# Reshaping a minibinder's interface with an ArsR-type domain

The starting design is a helical minibinder of 65 residues, modeled against a bacterial HTH ArsR-type domain-containing protein.

Target sequence: MSAPRFDEVIHAPQRLRIVAMLAPVAGLDFGTVRDALEVSDSVLSKHLKVLEDAGYVKVQKTKRSGRTWTSASLTRAGRSAYEGHVAALRAIVDGAVETAAATE

Starting design: SEIDEFIEELKRVFPRERAERFREALRRRRRRDPEAVRVIIAYLREKLRERDYPGVLLVMIAFAN

Computed backbone of the complex, before any changes:
Amino acid sequence: MSAPRFDEVIHAPQRLRIVAMLAPVAGLDFGTVRDALEVSDSVLSKHLKVLEDAGYVKVQKTKRSGRTWTSASLTRAGRSAYEGHVAALRAIVDGAVETAAATE
Amino acid sequence: SEIDEFIEELKRVFPRERAERFREALRRRRRRDPEAVRVIIAYLREKLRERDYPGVLLVMIAFAN
Repeated sequence: MSAPRFDEVIHAPQRLRIVAMLAPVAGLDFGTVRDALEVSDSVLSKHLKVLEDAGYVKVQKTKRSGRTWTSASLTRAGRSAYEGHVAALRAIVDGAVETAAATE
Repeated sequence: SEIDEFIEELKRVFPRERAERFREALRRRRRRDPEAVRVIIAYLREKLRERDYPGVLLVMIAFAN
């Protein structure tokens, strides 16, 4: 279980969704992620670039049937950062519940 | 099925409508990649065991609009 660590790179709504989609699987093709997020190619590319520059995502290109296909996967660092971020979100929620109970 | 069994597990913790949307998302994914569905379910069962409910919910939302 990762120590809580809020991560501003991951916390952006679309980047959080991307990382959450990648967490359970070895990788996803660009089109699958784009369609799930309902964003343009350029918006997804921009978010993937931010995640790649942070060291959290690996973007891979392969040739299939004469076409270049793009896929994305979490790095070990990205998986660790995601787990820590989720733990931080849990801690925030747990603190809010405790505060509400104390004000009764 | 494995999907149906897992969705019943999710319904014990999460709203029925959210779990049903995820059932549909997993069924759509199974048509393209049945092995991915098994991997996703295994990952989420481990998160449930750890009581990481925010982690489970984020994945459910990410795959099911």

The binder sits mainly on its third and fourth helices. Its Ile40, Tyr43 and Val59 gather around the target's Pro24, at the start of a loop, while its Ala62 and Phe63 rest on the target helix leading into that loop. To one side, binder Lys47 and Arg51 reach Glu83 and Arg90 on another target helix.

Every structure and outcome here reflects what a computation predicts, and none comes from a laboratory measurement. Each mutant is made from, and compared with, the best design so far, called the template. Replacements are always in the binder.

## Helices 3 and 4 and their flanks

The first mutant carries Ala62Ile, in helix 4. The alanine nestles against the target's Arg17, Ala20 and Met21, and its backbone forms a hydrogen bond with Arg17. As modeled, the replacement appears to impair binding. The mutant cannot be placed reliably on the target, possibly because a branched side chain needs more room than this snug site offers. Ala62 stays.

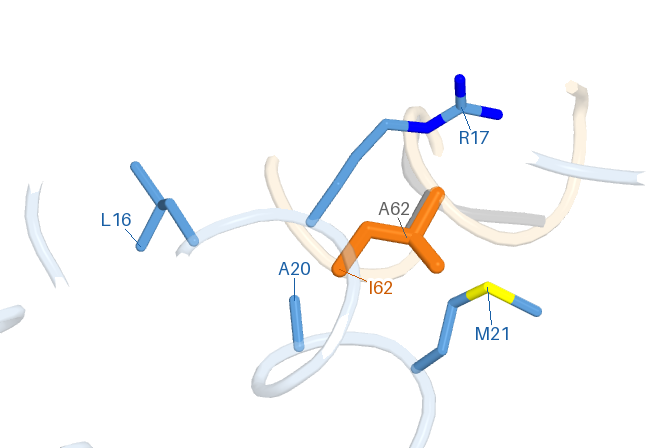
Ala62Ile is laid onto the earlier design's pose beside target Leu16, Arg17, Ala20 and Met21, with the old side chain gray, the new one orange and the target's residues blue. Dashes in these pictures mark polar contacts in a single prediction; some don't hold up in repeat predictions, and the text doesn't count them.

The next mutant combines Arg32Tyr in helix 2 with Tyr43Ile and Lys47Gly in helix 3. Arg32 grazes target Thr32, Tyr43 lies over target Ala23 and Pro24, and Lys47 forms a salt bridge with target Glu83. Together they leave the binder's predicted hold looser, and none is kept. No dependable pose emerges. Losing an aromatic face and a charge pair could both matter, as could placing glycine in a helix, but the effects cannot be separated.

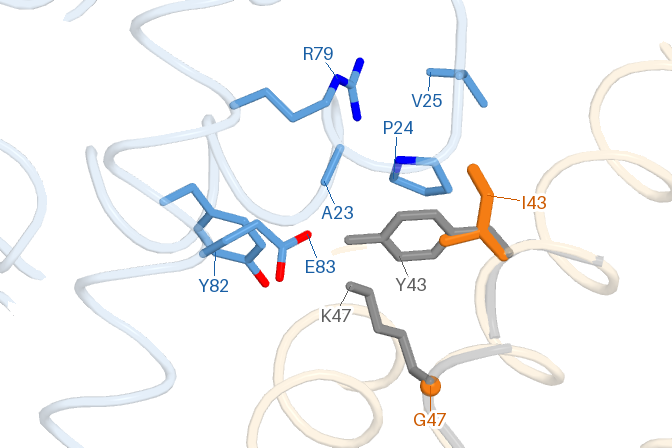
Tyr43Ile and Lys47Gly are laid onto the earlier design's pose near target Ala23, Pro24, Tyr82 and Glu83.

Asn65Lys alters the binder's C-terminal residue, which skims the target's Arg17 and Glu38. Its computed effect on binding is about nil, so the template stands. The lysine does lean on Glu38 and form a salt bridge with it. At a flexible chain end, such a pair may only repay the cost of shedding water and ordering a long side chain.

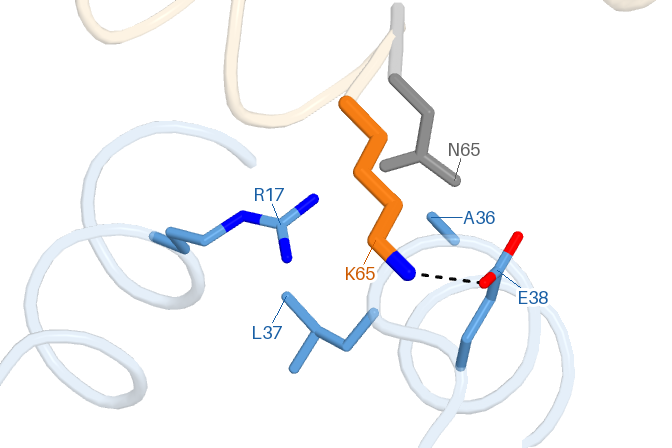
Asn65Lys is shown with target Arg17, Ala36, Leu37 and Glu38.

Val39Gln puts a longer, polar side chain in helix 3, where the valine only brushes target Pro24. The prediction points to a possible affinity gain, and this mutant becomes the template. The glutamine lies along target Val25 and hydrogen-bonds to the backbone of target Ala26. Loops often leave backbone groups free for a partner, which may be why an amide suits this spot. Binder Leu58 also shifts its contact from target Leu16 to Val86.

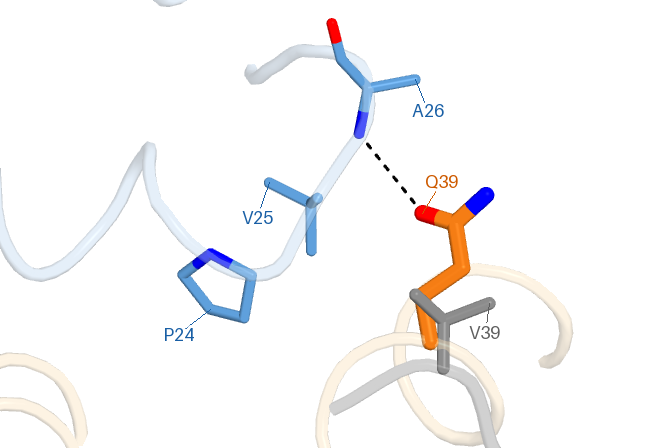
Val39Gln is shown beside target Pro24, Val25 and Ala26.

Arg29Asn, Gly55Ile and Asn65Val arrive together. Arg29, in helix 2, touches and hydrogen-bonds to target Thr32. Gly55, in helix 4, scarcely meets target Tyr82 and Val86, and Asn65 now rests on target Arg17. The set leaves the modeled hold far tighter, and all three are carried forward.

Asn29 keeps only a faint contact with Thr32, Ile55 settles against Val86, and Val65 stays on Arg17. Elsewhere, binder Arg32 gains a salt bridge with target Asp35 and a hydrogen bond to the backbone of target Gly31, and binder Ala62 regains close contact with Arg17. The benefit may thus be partly indirect, and no single replacement can claim it.

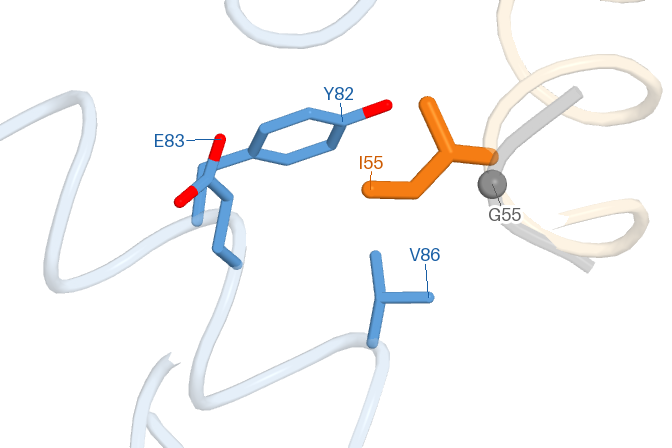
Gly55Ile is shown with target Tyr82, Glu83 and Val86.

## Helix 4 and the loop before it

Val59Arg replaces a compact hydrophobic residue that sits against target Pro24. In the model, it appears to impair binding severely, and Val59 is retained. No trustworthy arrangement of the two chains results. A long, charged side chain is probably hard to accommodate in this close, nonpolar space.

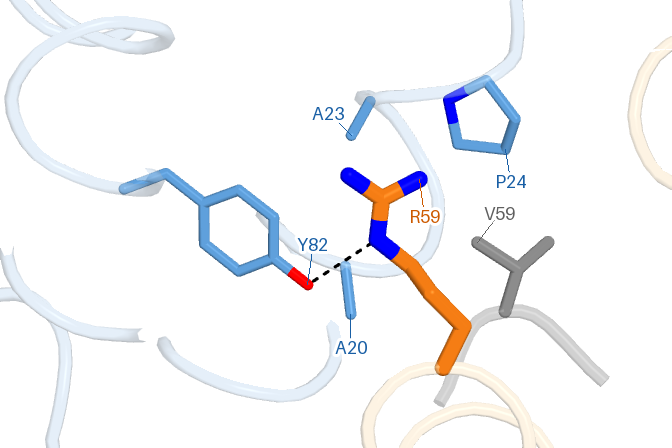
Val59Arg is shown among target Ala20, Ala23, Pro24 and Tyr82.

Arg51Lys lies in the loop before helix 4, where the template's arginine has no lasting contact with the target. The predicted effect is essentially neutral, and the template keeps Arg51. Lysine finds no steady partner either, so the exchange presumably just trades one free positive charge for another.

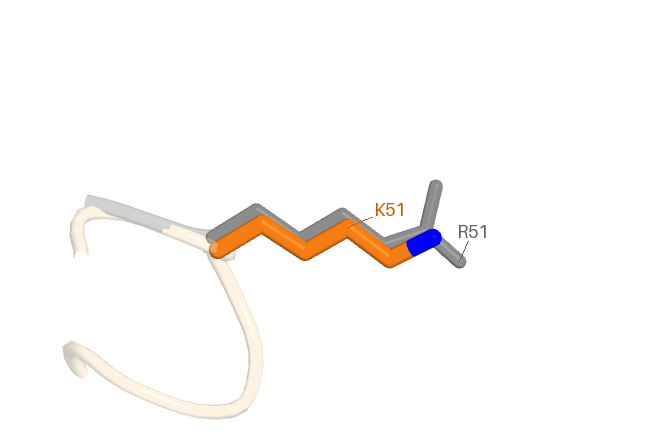
Arg51Lys is shown with no target residue near enough to draw.

Phe63His changes a helix 4 ring that presses on the target's Met21 and Leu28. The computation flags a possible large loss of affinity, so Phe63 stays. Histidine still meets Met21 and even hydrogen-bonds to its backbone, but the Leu28 contact disappears, as does that between binder Val65 and target Arg17. The added hydrogen bond seemingly cannot make up for poorer coverage of a greasy patch.

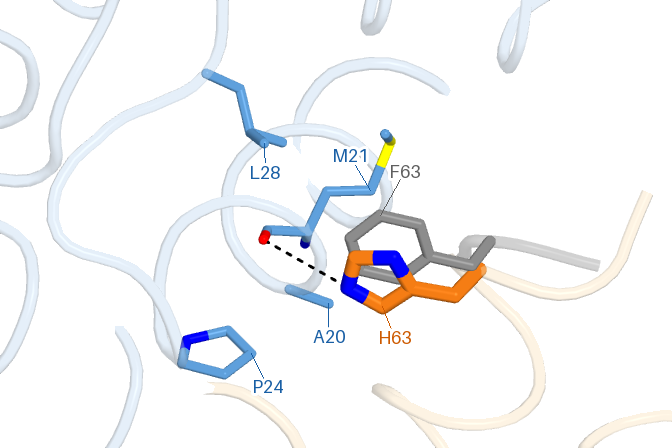
Phe63His is shown with target Ala20, Met21, Pro24 and Leu28.

Ile55Ser puts a small polar residue where isoleucine leans on target Val86. The modeled replacement appears to enhance binding, and it enters the template. Serine only grazes target Tyr82 and Val86, and binder Arg32 loses its hydrogen bond to target Gly31. These contacts do not explain the gain, though the result suggests that bulk at position 55 is unnecessary.

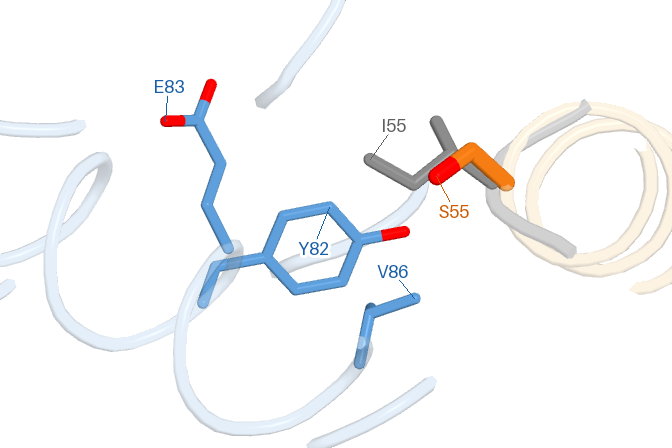
Ile55Ser is shown beside target Tyr82, Glu83 and Val86.

Val59Phe brings an aromatic ring to the valine's place against target Pro24. It leaves the expected hold far looser and is dropped. The binder has no convincing pose. Since phenylalanine is also hydrophobic, size or shape is the likely problem.

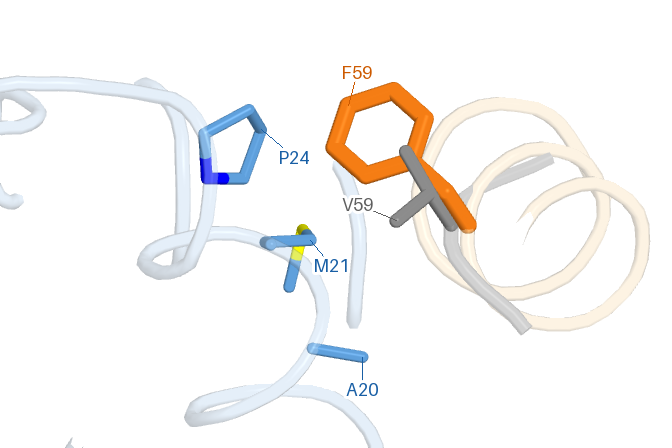
Val59Phe is shown with target Ala20, Met21 and Pro24.

Val59Leu adds one carbon to the same valine next to target Pro24 and moves its branch point outward. The computed effect is strongly unfavorable, and the template is unchanged. Leucine still reaches Pro24, but binder Ala62 loses target Ala20, and binder Leu58 moves from target Val86 to Tyr82. Even a little extra length may push helix 4 out of position, a reading that also fits arginine and phenylalanine.

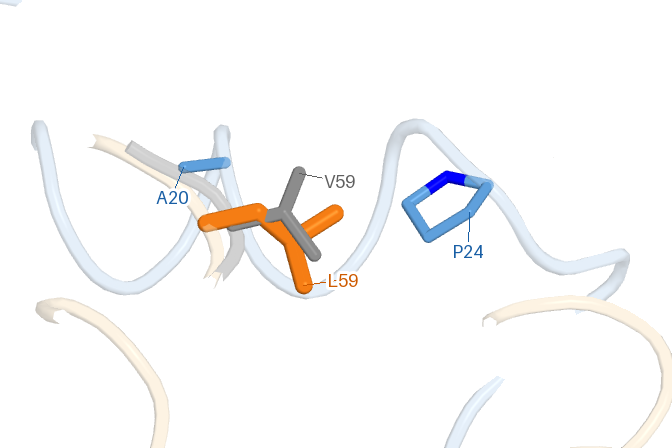
Val59Leu is shown beside target Ala20 and Pro24.

## Around the target's loop and its neighboring helices

Arg32Ser shortens the helix 2 side chain that hydrogen-bonds to target Thr32 and pairs with target Asp35. The prediction suggests that affinity may be unchanged, and Arg32 remains. Serine makes no persistent contact, so those polar links seem to add little, perhaps because water serves their partners about as well.

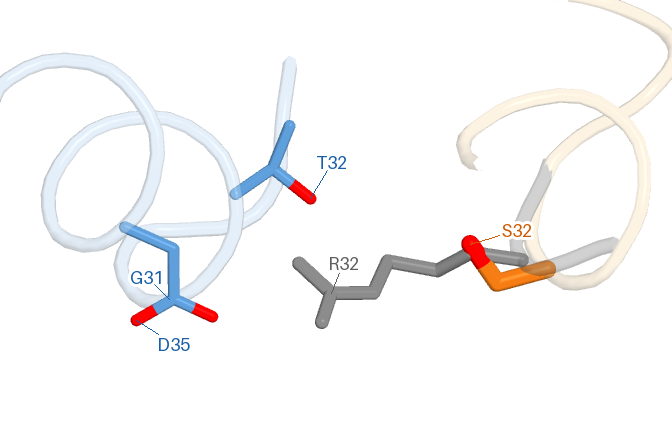
Arg32Ser is shown with target Gly31, Thr32 and Asp35.

Gln39Arg changes the residue that lies along target Val25 and bonds to the backbone of target Ala26. As modeled, it appears to weaken binding greatly, and Gln39 is kept. Arginine preserves the Val25 contact but lacks the hydrogen bond. Valine lacks it too, which suggests that glutamine's advantage comes from placing its amide at the loop backbone.

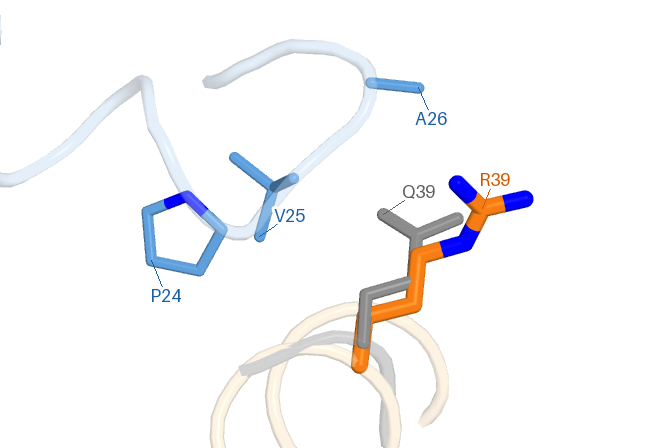
Gln39Arg is shown beside target Pro24, Val25 and Ala26.

Another mutant joins Ala36Trp and Ile40Thr in helix 3 with Pro54Ser in helix 4. Ala36 lightly touches target Val25 and Leu28, Ile40 sits against target Pro24 and Val25, and Pro54 skims target Val86 and Arg90. The combination leaves the predicted hold much looser and is set aside.

Trp36 reaches Leu28, Thr40 keeps Pro24 but loses Val25, and Ser54 remains marginal. Binder Gln39 also loses its bond to target Ala26, while binder Ala62 and Phe63 lose target Ala20 and Leu28, respectively. Tryptophan may crowd Phe63 aside while threonine thins the hydrophobic contact, but neither is tested alone.

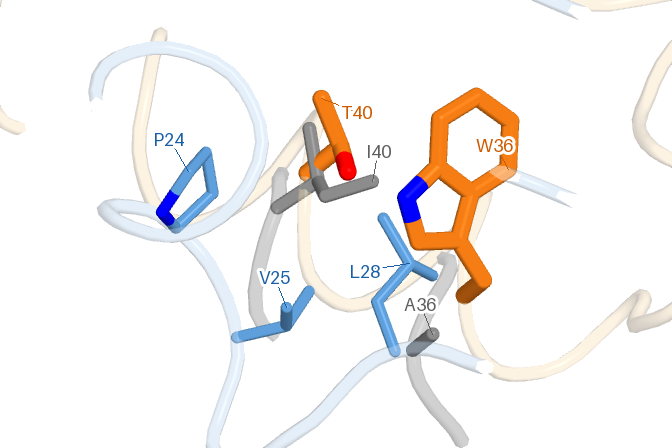
Ala36Trp and Ile40Thr are shown with target Pro24, Val25 and Leu28.

Asn29His, Asp33Leu and Ala62Asp are likewise made together. Asn29 brushes target Thr32, the loop residue Asp33 brushes target Gly27, and Ala62 fits against target Arg17 and Ala20, with its backbone bonded to Arg17. The computed effect is highly unfavorable, and the template stays. No reliable pose is found. Burying aspartate in the alanine's narrow site is a plausible cause, in line with Ala62Ile, although the other replacements may contribute.

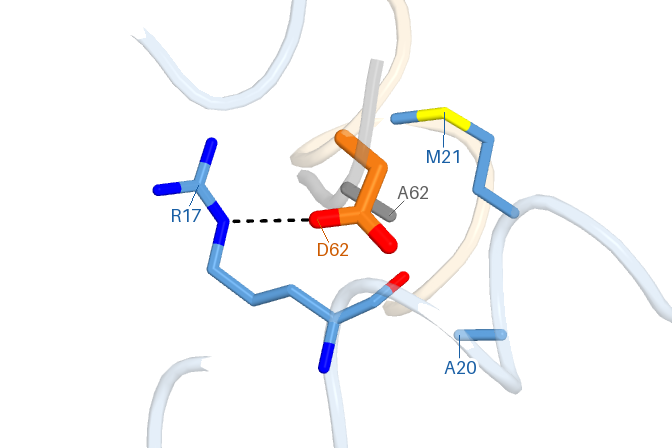
Ala62Asp is shown among target Arg17, Ala20 and Met21.

Val65Asn restores the starting residue at the C-terminus, where valine rests against target Arg17. The model signals a possible affinity gain, and the replacement is kept. Asparagine makes only glancing contact with Arg17, so the contacts offer no clear reason. A polar residue may simply suit an exposed chain end, which would also fit lysine faring about as well as asparagine earlier.

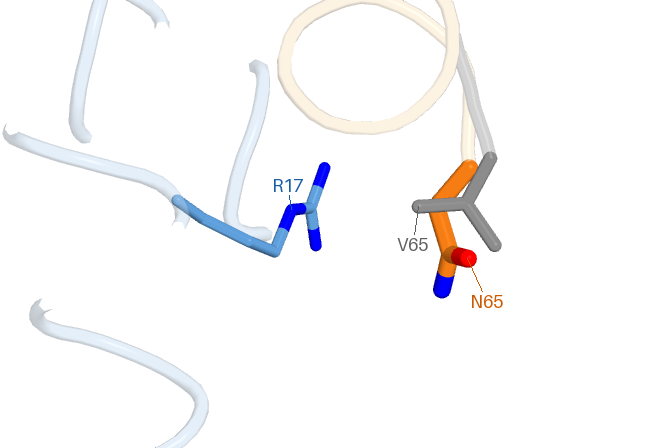
Val65Asn is shown next to target Arg17.

## The interface as a whole

This last mutant is the best design overall, and it is predicted to bind far better than the start, with a confidently modeled interface. Its net replacements are Arg29Asn, Val39Gln and Gly55Ser.

Final design: SEIDEFIEELKRVFPRERAERFREALRRNRRRDPEAVRQIIAYLREKLRERDYPSVLLVMIAFAN

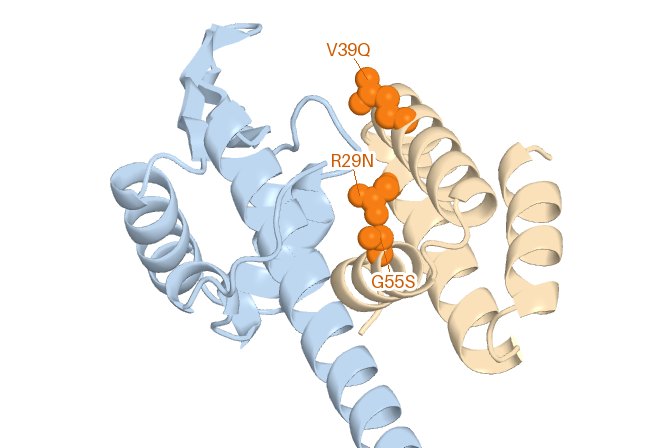
The whole final complex is shown with the target pale blue, the binder pale orange and the side chains that differ from the start as orange spheres.

The predictions favor a closely fitted hydrophobic surface around the target's Pro24. Binder Ile40 and Tyr43 cover the target from Ala23 to Val25, although both are varied only alongside other residues. On helix 4, the preferred side chains are a compact valine at 59, a small alanine at 62 against target Arg17 and Ala20, and a nonpolar ring at 63 across target Met21 and Leu28. Beside this core, glutamine is favored at binder position 39, where it reaches the backbone of target Ala26.

Farther out, binder Leu58 rests on target Val86 and binder Asp52 pairs with target Arg90, though neither is tested by replacement. The predictions prefer serine to isoleucine at binder position 55 and asparagine to valine at 65, while the contribution of Asn29 is never isolated. Adding a salt bridge at binder position 65 or removing one at 32 makes little computed difference. What the predictions disfavor is extra bulk or charge at 59, a bulkier residue at 62, a polar ring at 63, and giving up the hydrogen bond from position 39 to the target's loop.